# Designing a nanobody against a salivary secreted peptide

The starting design is a 116-residue nanobody (VHH) that lies across several strands of its target, a salivary secreted peptide from Obtectomera. Every structure and binding outcome described here is computed, and none has been measured.

Target sequence: MYRTTLVVLLAVFLCTKGEHLQVGTSMNNELIYTENVKLSAVPLTTRTKNVFFNGNDTRVIKGIWAIDMDNSKAKATVTSGGVGFTFTNLKIKSKRGDGLNFQVQIFA

Starting nanobody: QLQLVESGGGLVQAGGSLRLSCTASGSTSYMGWFRQGPGKEREFVAVIVVSSGTTYYVDSVKGRFTISRDNAKNTLYLQMNSLKSEDTAVYYCAAGRYSRSSWDYWGKGTRVTVSS

Computed backbone of the complex, before any changes:
Amino acid sequence: MYRTTLVVLLAVFLCTKGEHLQVGTSMNNELIYTENVKLSAVPLTTRTKNVFFNGNDTRVIKGIWAIDMDNSKAKATVTSGGVGFTFTNLKIKSKRGDGLNFQVQIFA
Amino acid sequence: QLQLVESGGGLVQAGGSLRLSCTASGSTSYMGWFRQGPGKEREFVAVIVVSSGTTYYVDSVKGRFTISRDNAKNTLYLQMNSLKSEDTAVYYCAAGRYSRSSWDYWGKGTRVTVSS
């Protein structure tokens, strides 16, 4: 029964078959940030959400995972900062007509 | 119910400068600028963390743009120098109220046109 910590790691591992963002590593690093990003679908429209993480100039990011909880064709990208930086901005964009349902995880 | 009102957009020649302003109606944890060029997606430009004054920029504007904030006026600025035609966009002020959160608050945008 691996519901808390292993569900996060296992869900990331099991969900890697879709178009997830997976950069850096979670191994031997602490999960320091998580956020659920959900937007409902709007017909004929892409949905976009930007996420900002601030490591306060002290926490260097070692891993970034953005997991598509719906296994959609949505895409998440690092638009600034990222692994090796103390901050990141992520853009998460749906296909036209789809919503978003992502979990963002940051390891340091 | 946080409101963000941008101003300062306009027409400017390449190589020129422009300063954008954004007034927030309430407290924020971070404020920033995004832009959307013709036929392009909205993209991150810069952010300032309110408590520390720390700033971050997208690589394409580093050394040319400066984000700053007047805490007393609750007003965000973007000083844009050495402007290029590719900087032509609608510029949006954005904010988050909680540390490490999504950008939940957006202004209506102010248009910047850089002519050659």

Residues are numbered sequentially along each chain, not by an antibody scheme, and belong to the binder unless called the target's. Y30, V47, V49, Y56 and W103 gather around target F52. Y56 also touches target F87 and hydrogen-bonds to target N54 and D57, while W103 pairs its backbone with that of target N50 and hydrogen-bonds to target N89. Salt bridges join E41 to target K91 and K93, and D104 to target K49.

Each round applies substitutions to the running best, which at first is this starting design.

1. How does the Y56K+W103V variant bind compared with the running best? It is predicted to bind far more weakly, and is set aside. Lysine removes the ring that lies against target F52 and F87, and valine has neither tryptophan's breadth nor a side-chain donor for target N89. The variant cannot be placed reliably on the target, so blaming these lost contacts is an inference.

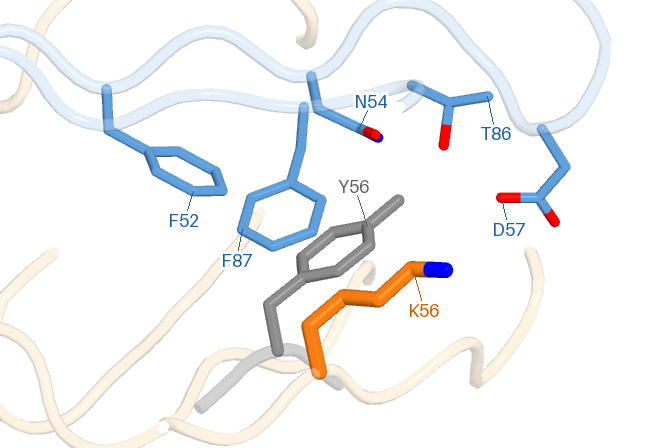
Y56K near target F52, N54, D57 and F87, with the old side chain gray, the new one orange and target residues blue. Here and below, any dashes link polar atoms that lie close in one sampled model; some don't hold up in repeat predictions, and the text doesn't count them.

2. Does Y56K+S102W help or harm binding? It greatly harms predicted binding, and the starting design stays. The ring at 56 goes again, and the small S102, which hydrogen-bonds to target E35 and touches target K49, becomes a bulky tryptophan. Crowding may add to the cost, though the new arrangement is too uncertain to show it.

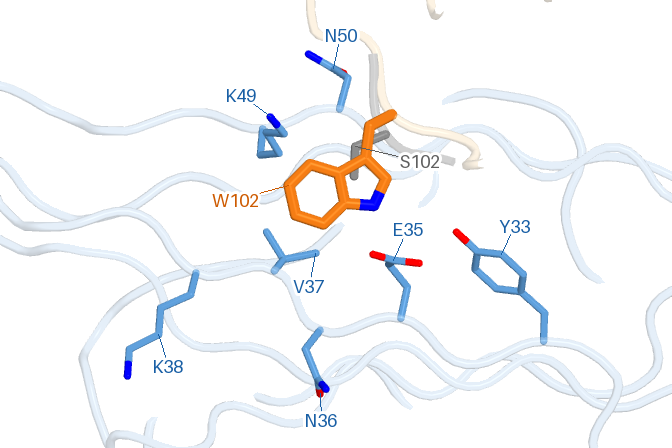
S102W among target residues including Y33, E35, K49 and N50.

3. Is the binder improved by V49L+R100P? It appears not; modelled binding worsens sharply. V49 rests against target F52 and N54, where a longer leucine may fit poorly. R100 only grazes target E35, but proline restricts the backbone and could bend the loop that carries W103. No dependable complex emerges to distinguish these possibilities.

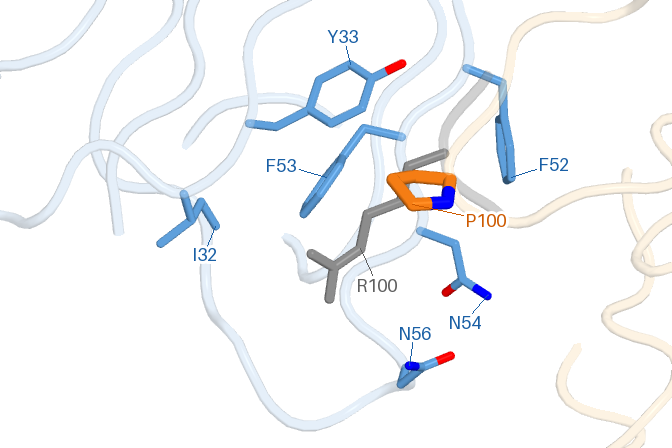
R100P beside target Y33, F52, F53 and N54.

4. How does Y30N+V47Y compare with the running best? Its expected binding is much weaker. Both original side chains touch target F52, and here one shrinks and turns more polar while the other grows considerably. The variant's position is unresolved, but a ring added at 47 apparently cannot stand in for the original arrangement.

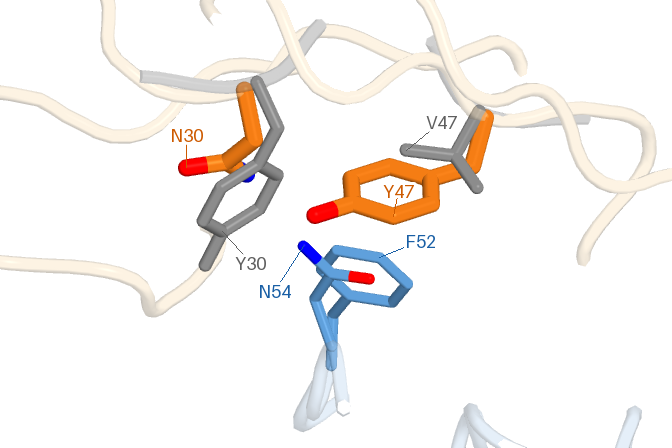
Y30N+V47Y near target F52 and N54, with the variant laid onto the earlier design's pose.

5. Does Y30A+V47T help or harm? It harms, by a large predicted margin. Alanine removes most of one side chain touching target F52, and threonine keeps valine's shape while swapping a methyl for a hydroxyl. Less nonpolar cover for that ring is a plausible cause, although the new contacts cannot be trusted.

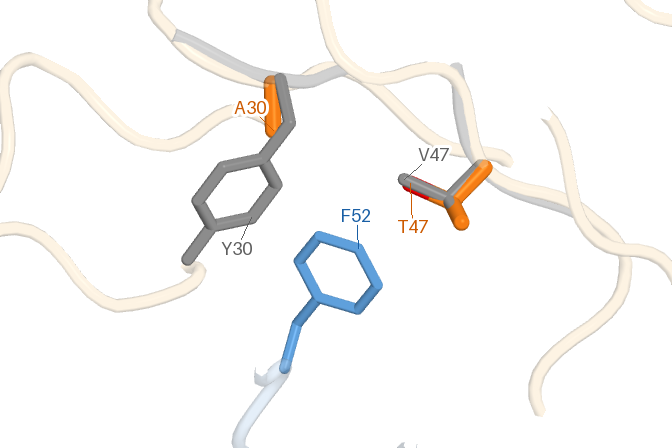
Y30A+V47T around target F52, with the variant superimposed on the earlier design's pose.

6. Is S102N+D104I an improvement? It appears not; computed binding worsens. Isoleucine cannot keep the salt bridge from D104 to target K49, and asparagine may not meet target E35 as the shorter serine does. With the docking uncertain, either change could be responsible.

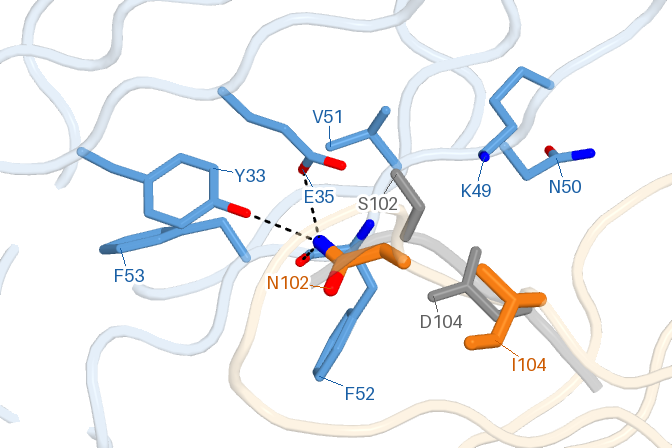
S102N+D104I with nearby target residues, including E35, K49 and N50.

7. How does the Y30W+Y56F variant bind relative to the running best? It is predicted to bind more weakly. Both positions remain aromatic, but tryptophan needs more room beside target F52, and phenylalanine lacks the hydroxyl that lets Y56 bond to target N54 and D57. The model settles on no clear placement, yet the smaller penalty than in the Y56K rounds hints that the ring has value of its own.

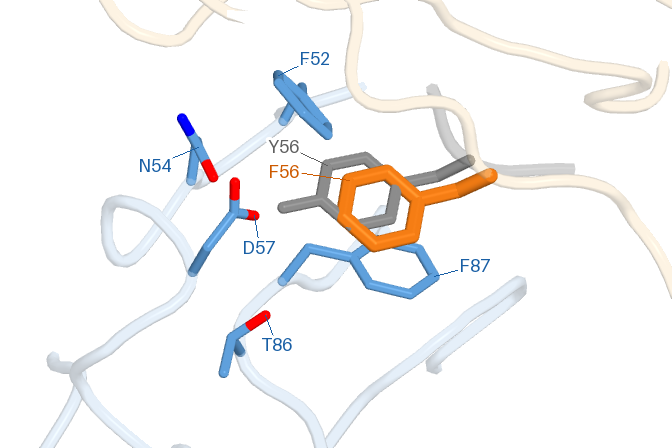
Y56F beside target F52, N54, D57 and F87.

8. Does Y56K+R100Y help or harm binding? It does serious harm in the prediction, so the starting design remains the running best. R100 has little contact to lose, whereas Y56 supplies both packing and hydrogen bonds. All three pairs containing Y56K fall far behind and lack a reliable bound structure, which casts suspicion on the lysine without isolating it.

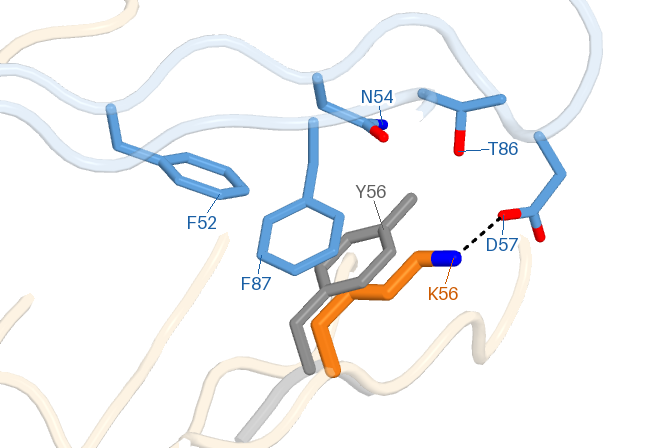
Y56K with target F52, N54, D57, T86 and F87.

9. Is the binder improved by T54R+R100N? It appears so; predicted binding strengthens, and this variant becomes the running best. Where T54 offers a hydrogen bond to target D57, the positively charged R54 lies against that acidic residue and forms a salt bridge. N100 replaces a glancing contact with target E35 by settling against target Y33 and F53. It also hydrogen-bonds to the backbone of target N54 and, through its own backbone, to target Y33. Both substitutions gain contacts, so the credit cannot be divided.

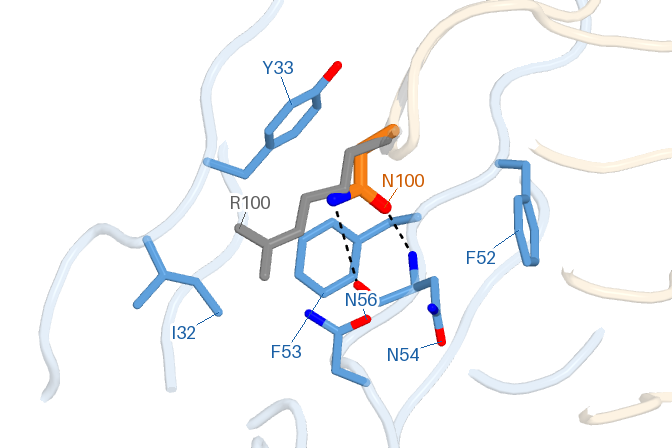
R100N near target Y33, F52, F53 and N54.

10. How does Y30R+S101G compare with this new running best? It is modelled to bind far more tightly, and both substitutions are carried forward. R30 touches target F52 as the tyrosine does, and arginine's flat, charged end generally suits an aromatic neighbor. G101 keeps the backbone pairing with target F52 and adds a backbone hydrogen bond to target Y33, while N100 loses its own. Elsewhere, R54 now touches target N56 and bonds to its backbone, Y56 leans on target N54, and W103 leaves target V51. Glycine may let the loop settle more comfortably, but either substitution could drive the gain.

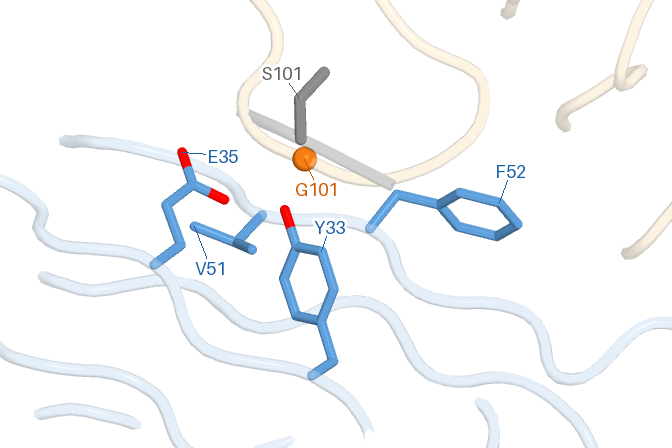
S101G beside target Y33, E35, V51 and F52.

11. Does R30N+Y56T help or harm? It harms expected binding severely. Two large side chains that reach target F52 become short polar ones. Threonine has a hydroxyl, but probably holds it too close to the backbone to reproduce the bonds from Y56 to target N54 and D57. The variant's placement is too doubtful to confirm this.

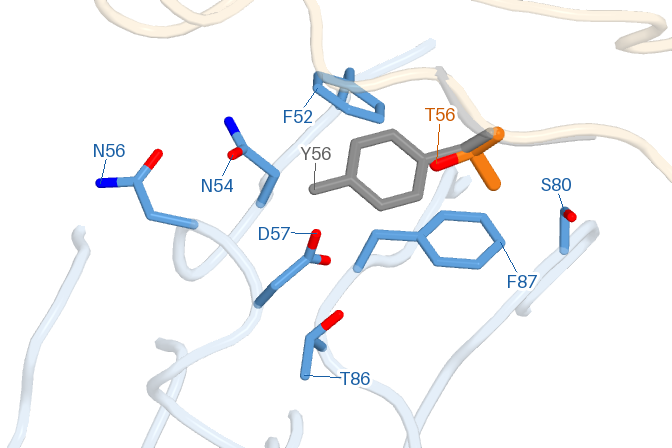
Y56T near target F52, N54, D57 and F87, with the variant laid onto the earlier design's pose.

12. Does Y56D+D104W make a better binder? It appears not; computed binding drops steeply. Aspartate at 56 removes the ring and would bring a negative charge near target D57, while tryptophan at 104 gives up the charge that pairs with target K49. Both look like poor matches, though no trustworthy complex is available to check.

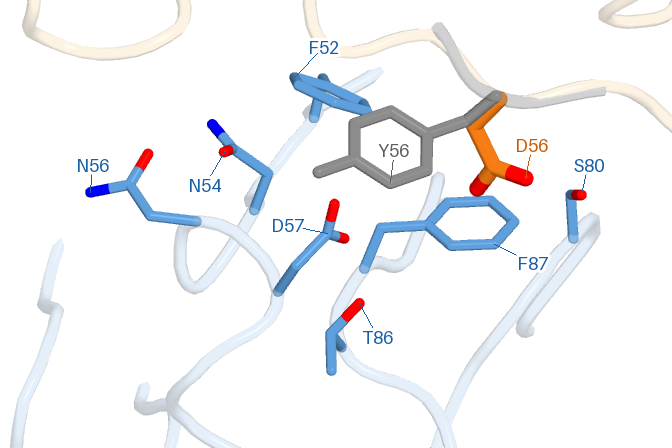
Y56D near target F52, N54, D57 and F87, with the variant overlaid on the earlier design's pose.

13. How does the R54H+G101S variant bind compared with the running best? Far more weakly, the prediction says. H54 still touches target N56 and D57 but loses the hydrogen bond and salt bridge, and N100 loses a hydrogen bond to target N54. The restored S101 keeps its pairing with target F52 and actually adds contacts with target Y33 and E35, so its own contacts do not explain the fall. Extra contacts at one position need not improve a whole interface.

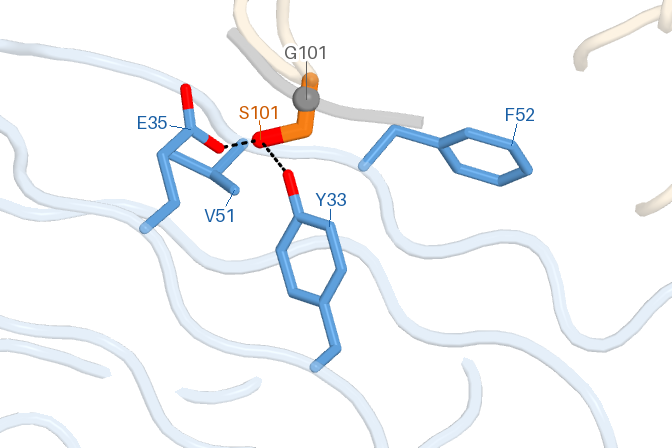
G101S with target Y33, E35, V51 and F52.

14. Does R30K+R54Y help or harm binding? It harms modelled binding. K30 still meets target F52, and Y54 still meets target N56 and D57, but without arginine's salt bridge or its bond to the target backbone. Hydrogen bonds from Y57 to target S80 and from N100 to target N54 also disappear, as does the D104 salt bridge with target K49. A regained contact between V49 and target N54 apparently does not compensate.

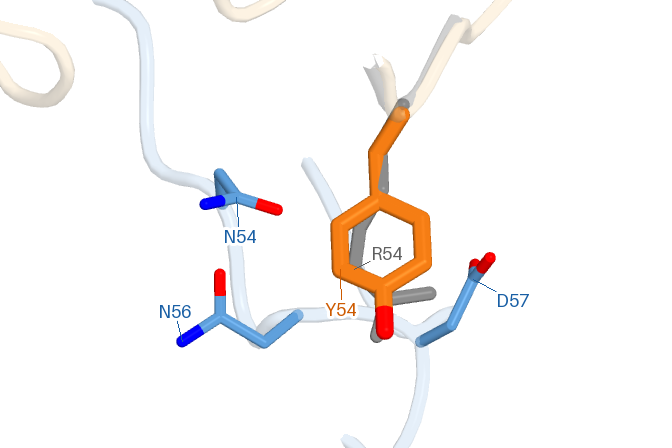
R54Y beside target N54, N56 and D57.

15. Is the binder improved by R54E+G101R? It appears not; predicted binding is much worse. Glutamate reverses the charge facing target D57, and arginine puts a long side chain where G101 brings its backbone up to target Y33 and F52. Repulsion and crowding are reasonable guesses, since the model cannot position this variant with confidence.

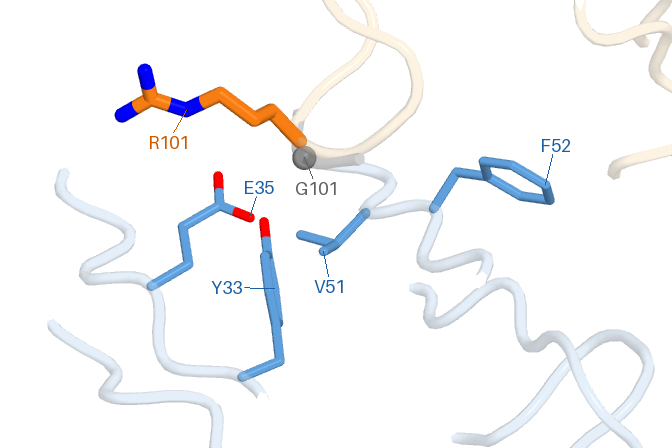
G101R near target Y33, E35, V51 and F52.

16. How does N100H+W103L fare against the running best? It is expected to bind far more weakly. Histidine may not reproduce the hydrogen bonds from N100 to target N54. Leucine offers less surface than tryptophan to target N50 and F52, and its side chain cannot bond to target N89. Where the new residues would actually sit remains unclear.

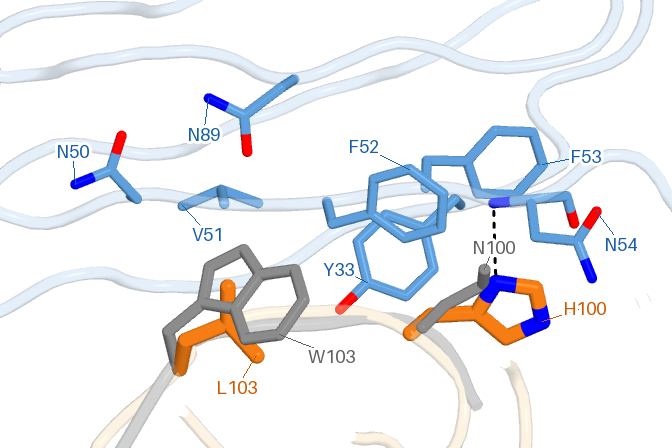
N100H+W103L among target Y33, N50, F52, F53, N54 and N89.

17. Does R54S+W103F help or harm? It harms predicted binding. S54 can hydrogen-bond to target D57, but gives up the salt bridge and the contacts with target N56. F103 preserves the backbone pairing with target N50 and still rests against target N50 and F52, while losing the bond to target N89. Each replacement does part of the old job, which may be why the decline is not larger.

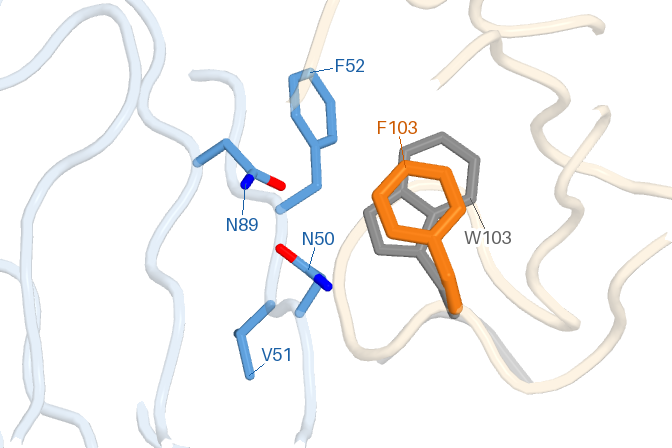
W103F beside target N50, V51, F52 and N89.

18. Is G101Y+S102Q an improvement? It appears not; computed binding worsens greatly. G101 and S102 are small residues whose backbones come within hydrogen-bonding distance of target Y33, F52 and E35. Enlarging both could push the loop away, although the resulting structure is too uncertain to demonstrate that.

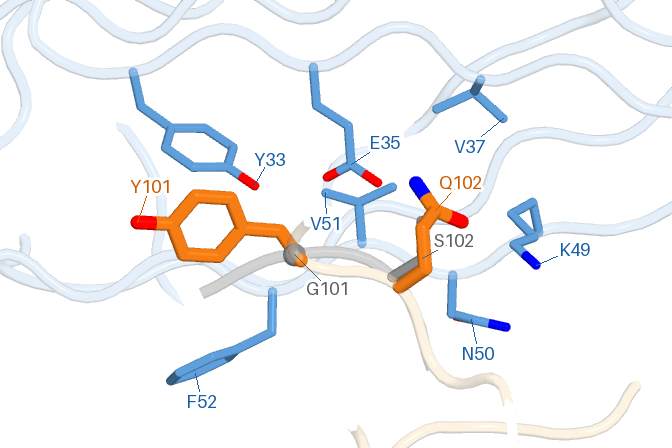
G101Y+S102Q near target Y33, E35, K49 and F52, with the variant laid onto the earlier design's pose.

19. How does the N100P+W103F variant bind compared with the running best? Its predicted binding is far weaker, and it is not kept. Proline removes the amide side chain facing target N54 and constrains the loop, while phenylalanine lacks the donor for target N89. W103F still yields a well-defined complex alongside R54S in round 17 but not here, which points toward the proline, or the combination, as the added burden.

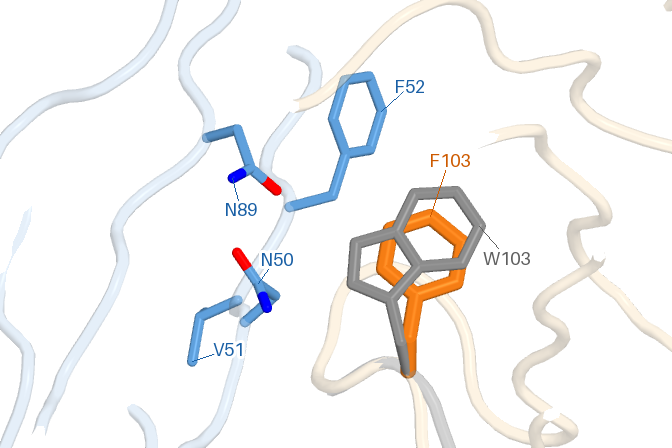
W103F with target N50, V51, F52 and N89.

The overall best is the design from round 10, carrying Y30R+T54R+R100N+S101G. It is predicted to bind far better than the starting design, and its interface is modelled with confidence.

Final nanobody: QLQLVESGGGLVQAGGSLRLSCTASGSTSRMGWFRQGPGKEREFVAVIVVSSGRTYYVDSVKGRFTISRDNAKNTLYLQMNSLKSEDTAVYYCAAGRYSNGSWDYWGKGTRVTVSS

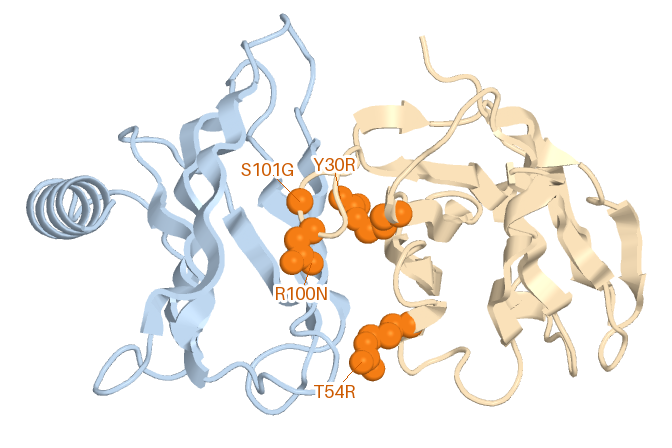
The whole final complex, with the target pale blue, the binder pale orange and side chains that differ from the start as orange spheres.

What, then, does this target want from a binder? Because the substitutions all come in pairs, preferences at single positions are inferences. The predictions favor surrounding target F52 with arginine at 30, compact valines at 47 and 49, tyrosine at 56 and tryptophan at 103. The two aromatic residues combine packing with hydrogen bonding, Y56 to target N54 and D57 and W103 to target N89. Every pair that replaces either one fares worse, even when the replacement is phenylalanine.

Around that center, the predictions favor complementary charges: arginine at 54 facing target D57, and aspartate at 104 facing target K49. E41 keeps its salt bridges with target K91 and K93, and F34 and F44 keep their packing, though none of these three is varied. In the loop that runs along the target's strand, the favored arrangement is asparagine at 100 for target Y33, F53 and N54, followed by glycine at 101 and serine at 102, whose small size probably lets the backbones meet.

The predictions argue against thinning the cover around target F52, putting an acidic residue opposite target D57, placing proline at 100, or adding bulk at 101 and 102.